# Mutating a nanobody against a Bacillaceae beta-lactamase domain protein

The target is a class A beta-lactamase catalytic domain-containing protein from Bacillaceae.

Target sequence: MSVAVELPSHSFHINGDSTYSAASLIKIPILLEGFRQAQEGKISLSDRVTIPKEGRVGGAGVLVSLSDHLTLTVEDLLTLMIIVSDNTASNLLIERLGSIAIQDLCDTLQLKQTMLRRKLMDFEAVEQGLNNYTSALDIISCLKVLDIGTEYSPTSRKKMLHILHQQQFDTKLPSRMDRGSVYIANKTGELPGVEHDSAIIKFREKTAYIAVLIDELGQNEPGKDTIAQIGKLMSDFLIKDNS

Starting nanobody, numbered sequentially along the chain: EVQLVESGGGLVQAGGSLRLFCAASGFDVRYFRIAWLRQAPGKRREWVADITIRGRTNYADSVKDRFTISRDNAKNTVSLQMNSLKPEDTAIYFCARERPPWGRANLREESDYSYWGQGTQVTVSS

All structures and changes in binding described here come from computational prediction, not from experiment.

## 1. R56Y

Problem: The binder's R56, in CDR2, forms a salt bridge with the target's E216. What does R56Y do?

Solution: The mutation is expected to reduce affinity, so the starting sequence remains the working design. The variant cannot be placed reliably on the target, leaving its contacts unknown. A neutral tyrosine cannot form the salt bridge, which is the likely cost.

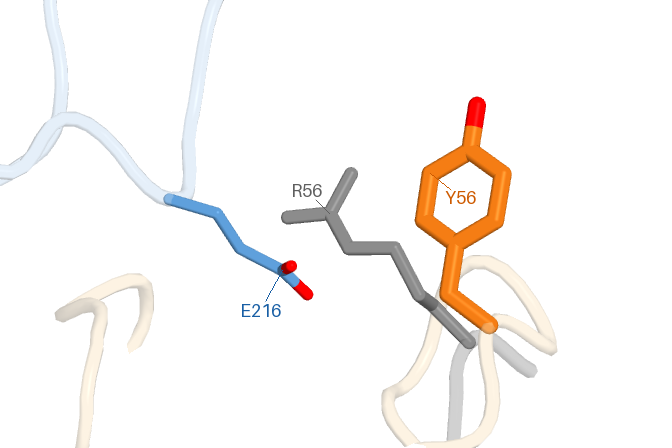
R56Y beside target E216, with the old side chain in gray, the new one in orange and target residues in blue. Throughout, dashed lines are the polar contacts of just the one model drawn; the text follows the consensus of the predictions, so the two can differ.

## 2. A105F

Problem: In CDR3, the binder's small A105 rests against target E216 and L217. How does A105F fare?

Solution: It is a poorer predicted binder and is dropped. No dependable binding geometry emerges, but a phenyl ring may be too bulky where a methyl group already reaches the target.

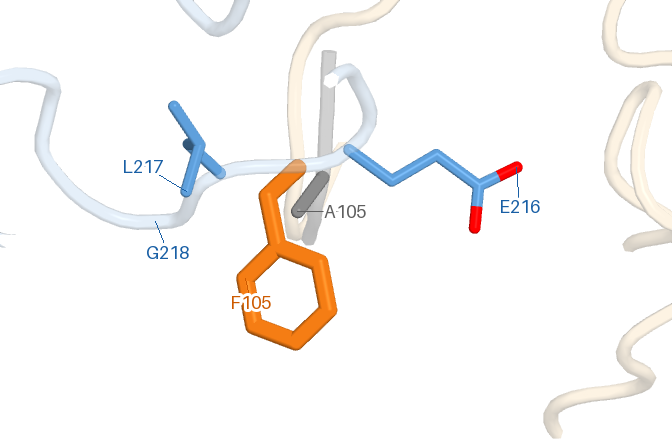
A105F with target E216, L217 and G218.

## 3. R33W and R104N

Problem: The binder's R33, in CDR1, has no consistent target contact, while R104, in CDR3, lies against target P192. What happens with R33W and R104N together?

Solution: The calculation disfavors the pair, and neither is kept. The modelled complex is too uncertain to explain why, and the effect cannot be assigned to either mutation alone.

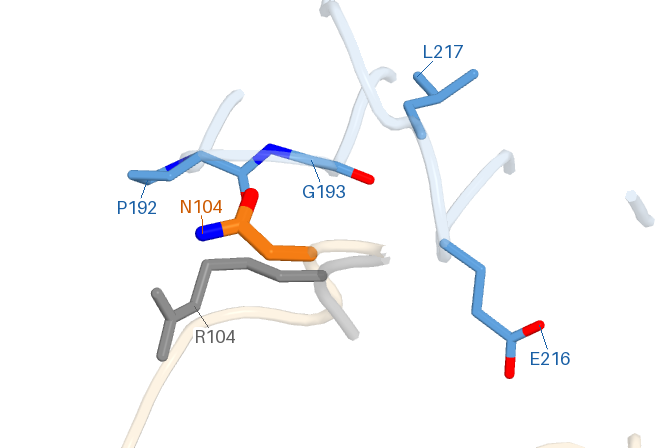
R104N with target P192, G193, E216 and L217.

## 4. R54Y

Problem: The binder's R54, in CDR2, forms a salt bridge with target D215, hydrogen bonds to the T19 backbone and touches Y20 and E216. What is the effect of R54Y?

Solution: Predicted affinity falls, and the working design stays as it is. The variant has no trustworthy placement. Tyrosine gives up the positive charge, and its large, rigid ring may be unable to bring a hydrogen bond donor to the same spot.

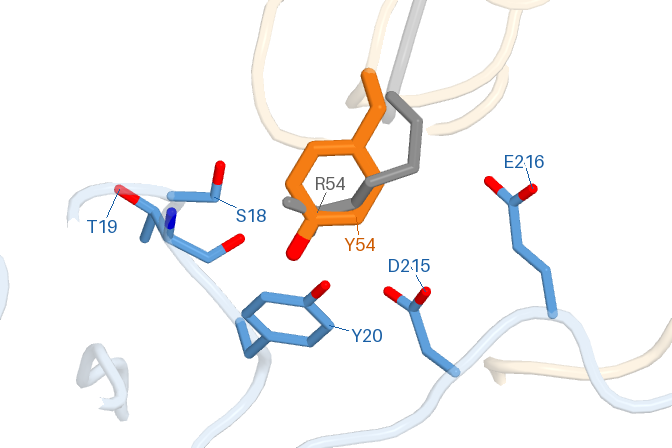
R54Y laid onto the earlier design's pose, with target S18, T19, Y20, D215 and E216.

## 5. R54H

Problem: The same arginine reaches target T19, Y20, D215 and E216. What is the effect of R54H?

Solution: This is a far better predicted binder, and it becomes the working design. H54 sits against target Y20 and D215 and hydrogen bonds to D215, giving up the salt bridge and the T19 bond. Its compact ring probably suits the site by combining packing with a polar partner for the carboxylate, although the contacts alone do not explain so large a gain.

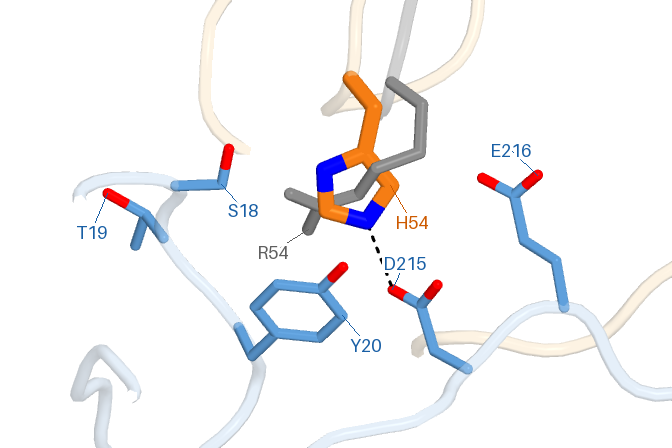
R54H with target S18, T19, Y20, D215 and E216.

## 6. I53T and R104Y

Problem: The binder's I53, in CDR2, only grazes target T19, D215 and E216, and its R104 leans on target P192. What comes of I53T with R104Y?

Solution: The pair is expected to reduce affinity and is set aside. T53 stays marginal, while Y104 spreads over target P192, G193, G218 and Q219 and hydrogen bonds to N220. Elsewhere, binder P101 leaves target P192, and binder G103 and Y115 lose their hydrogen bonds to the target backbone at E216 and E127. Those losses may outweigh the new contacts.

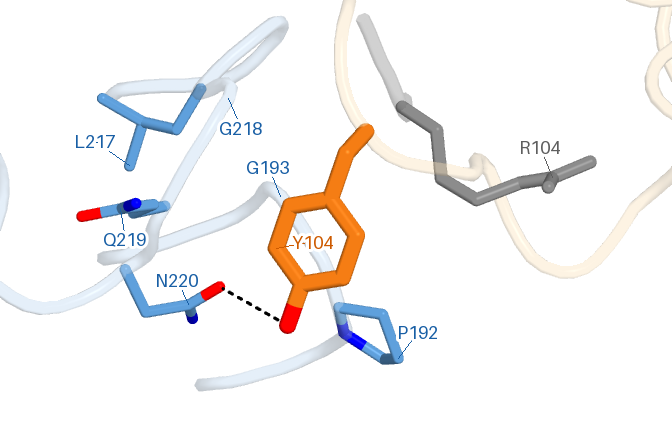
R104Y with target P192, G193 and L217 through N220.

## 7. P100Y and G103S

Problem: In CDR3, the binder's P100 touches V126 and E127 on a target helix, and its G103 shares a backbone hydrogen bond with target E216. How do P100Y and G103S fare?

Solution: The calculation favors them, and both join the working design. Y100 meets target F123, while S103 keeps the backbone bond and adds contact with target D215. Binder P101 trades target P192 for V126 and N131, and binder W102 trades target N131 for F123. Aromatic packing around F123 is a plausible source of the gain, but neither mutation is tested alone.

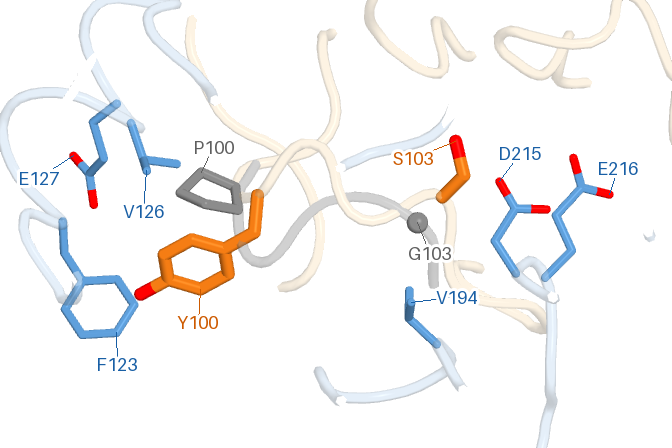
P100Y and G103S with target F123, V126, E127, V194, D215 and E216.

## 8. H54L

Problem: The binder's H54 contacts target Y20 and hydrogen bonds to D215. What does H54L, similar in size but nonpolar, do?

Solution: It is expected to reduce affinity sharply, so histidine stays. The nanobody is modelled in a different orientation, with L54 against target F123, E124 and E127 and its backbone hydrogen bonded to E127. Leucine offers D215 no polar partner, which may leave the original arrangement without an anchor.

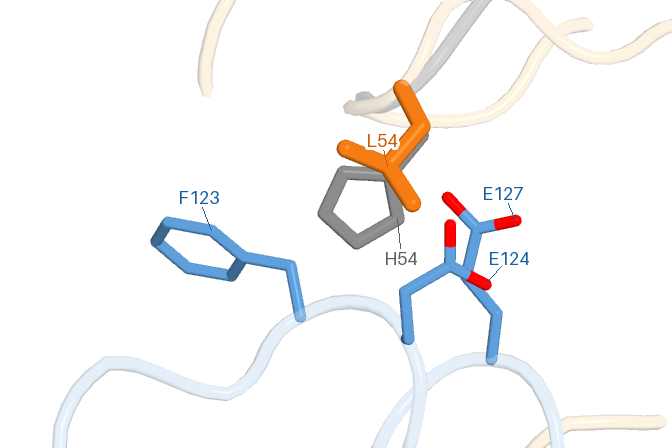
H54L, with the old binder laid onto the new pose, beside target F123, E124 and E127.

## 9. Y100M and R104W

Problem: The binder's Y100 rests on target F123, and its R104 on target P192 and G193. What happens with Y100M and R104W?

Solution: The result is a poorer predicted binder, and the working design is unchanged. M100 touches target F123, V126 and E127, while W104 covers P192, G193 and L217 through Q219. Both reach more of the target, so the contacts do not explain the decline. Losing the ring at 100 or the charge at 104 could be responsible.

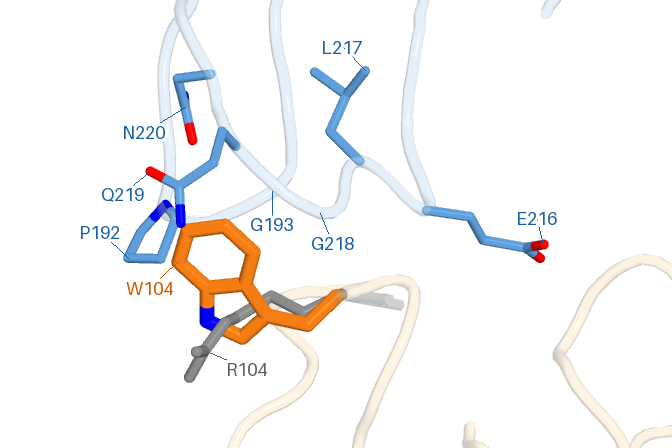
R104W with target P192, G193 and E216 through N220.

## 10. R56Y and A105P

Problem: The binder's R56 pairs with target E216. Its A105 touches target E216 and L217 and now shares a backbone hydrogen bond with L217. What do R56Y and A105P do together?

Solution: They are strongly disfavored by the calculation and are discarded. No reliable complex is predicted, so any explanation rests on chemistry. Tyrosine removes the salt bridge, and proline restricts the backbone and lacks the amide hydrogen that the L217 bond may need. R56Y is also disfavored alone in design 1, so proline's share is uncertain.

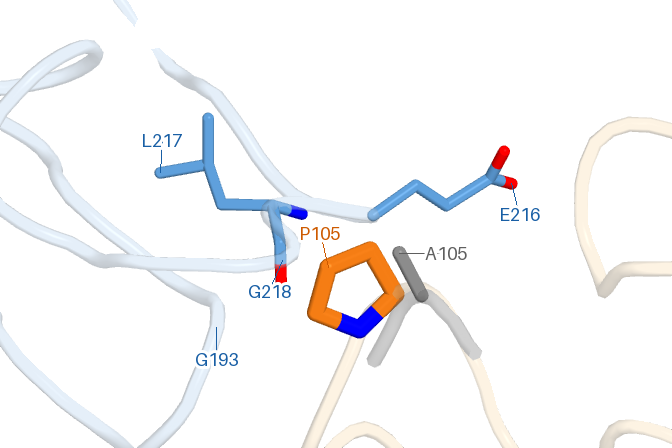
A105P laid onto the earlier design's pose, with target G193, E216, L217 and G218.

## 11. T52D

Problem: The binder's T52, in CDR2, touches target E216 and hydrogen bonds to it. How does T52D fare?

Solution: Predicted affinity drops steeply, and threonine is retained. D52 puts a negative charge beside the negative E216, probably turning a hydrogen bond into repulsion. Binder A105 also loses its packing and backbone bond with target L217, suggesting that the disturbance spreads to CDR3.

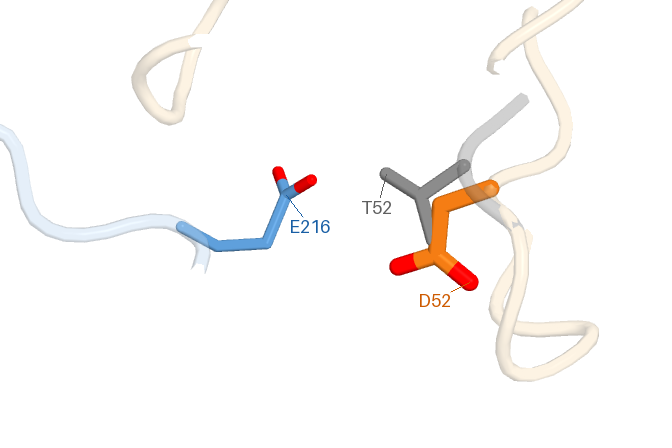
T52D with target E216.

## 12. E98A

Problem: The binder's E98 lies in CDR3 but makes no persistent contact with the target. What does E98A do?

Solution: It is expected to enhance affinity and enters the working design. A98 has no lasting target contact either, but other residues shift. Binder Y100 gains target E127, binder P101 gains target Y133, and binder Y115 hydrogen bonds to E127. In exchange, S103 loses its backbone bond to target E216, and R104 and A105 lose packing against target P192 and L217, respectively. The benefit is presumably indirect: the loop may settle differently, or one less negative charge may suit this acidic site.

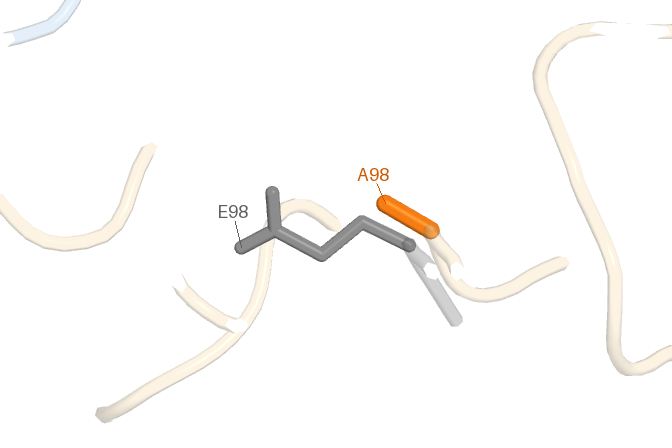
E98A, with no target residue close enough to be drawn.

## 13. Y31L and W102Y

Problem: The binder's Y31, in CDR1, contacts target T19, M115 and Y133. Its W102, in CDR3, lies among target F123, V126, L191 and P192. What comes of Y31L with W102Y?

Solution: This is a much poorer predicted binder, and both mutations are left behind. L31 keeps only target Y133, and Y102 touches L191, P192 and V194 but no longer reaches F123 or V126. The contacts gained in design 12 also disappear, with binder Y115 bonding to the target's E127 backbone instead. Smaller side chains probably cover these largely nonpolar patches less well, though either mutation could dominate.

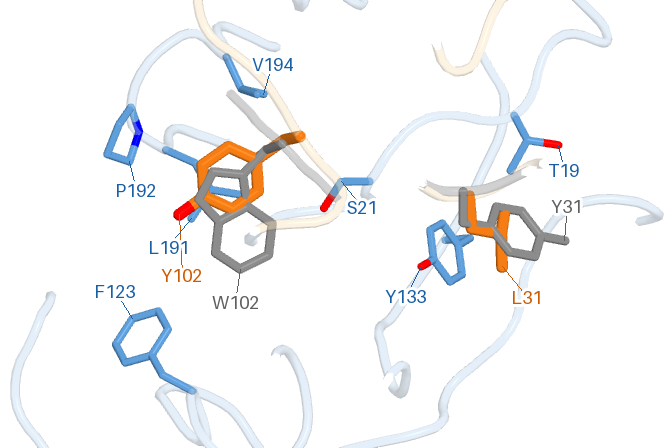
Y31L and W102Y with target T19, S21, F123, Y133, L191, P192 and V194.

## 14. H54R

Problem: The binder's H54 still lies against target Y20 and hydrogen bonds to D215. What happens when H54R restores the starting residue?

Solution: Predicted affinity is essentially unchanged, and the working design keeps histidine. R54 recovers the salt bridge to target D215 and the bond to the T19 backbone, touches Y20, and bonds through its own backbone to E216. Binder P101 loses target Y133. Given the large gap in design 5, histidine's advantage seems to depend on its surroundings, perhaps because the CDR3 mutations now help to seat the nanobody.

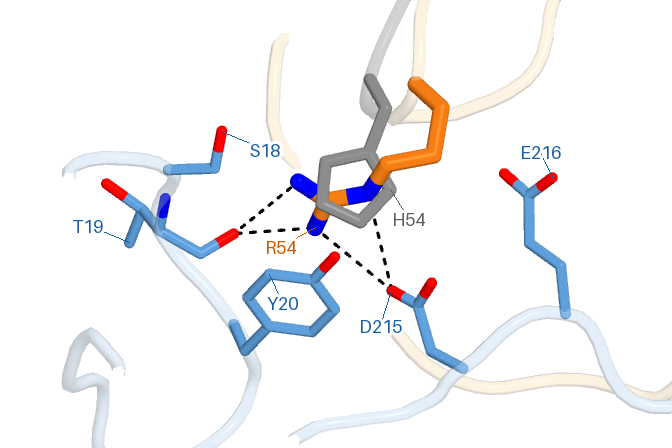
H54R with target S18, T19, Y20, D215 and E216.

## What this target wants from a binder

The best design is number 12, which carries R54H, E98A, P100Y and G103S. It is a far better predicted binder than the starting nanobody, and its interface is modelled with confidence.

Final sequence: EVQLVESGGGLVQAGGSLRLFCAASGFDVRYFRIAWLRQAPGKRREWVADITIHGRTNYADSVKDRFTISRDNAKNTVSLQMNSLKPEDTAIYFCARARYPWSRANLREESDYSYWGQGTQVTVSS

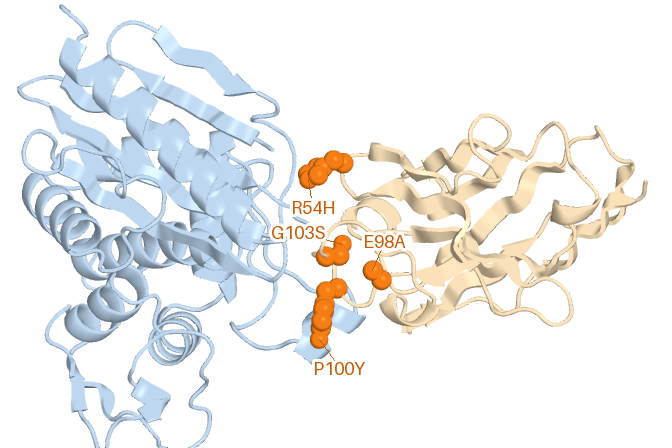
The final complex, with the target in pale blue, the binder in pale orange and the side chains that differ from the start as orange spheres.

At the target's acidic D215 and E216, the predictions favor hydrogen bond donors and positive charge in CDR2: threonine at 52, arginine at 56, and histidine at 54, where arginine does about as well with the final CDR3. The target's E127 also takes polar partners, with binder R99 forming a salt bridge, Y115 a hydrogen bond and R97 a bond to its backbone.

On the less polar surfaces, the predictions favor rings. Binder Y100 and W102 cover target F123 and V126, with W102 extending to L191 and P192, while binder Y31 and P101 both meet target Y133. Alanine is favored over glutamate at binder position 98, and it also suits 105, whose backbone pairs with target L217.

The calculations argue against negative charge at binder position 52, leucine or tyrosine at 54, tyrosine at 56, phenylalanine at 105, and shrinking Y31 and W102 together. Every design that replaces R104 is disfavored too, though always alongside another mutation. Aromatic residues there touch more of the target, a reminder that a broader footprint alone does not make a better predicted binder.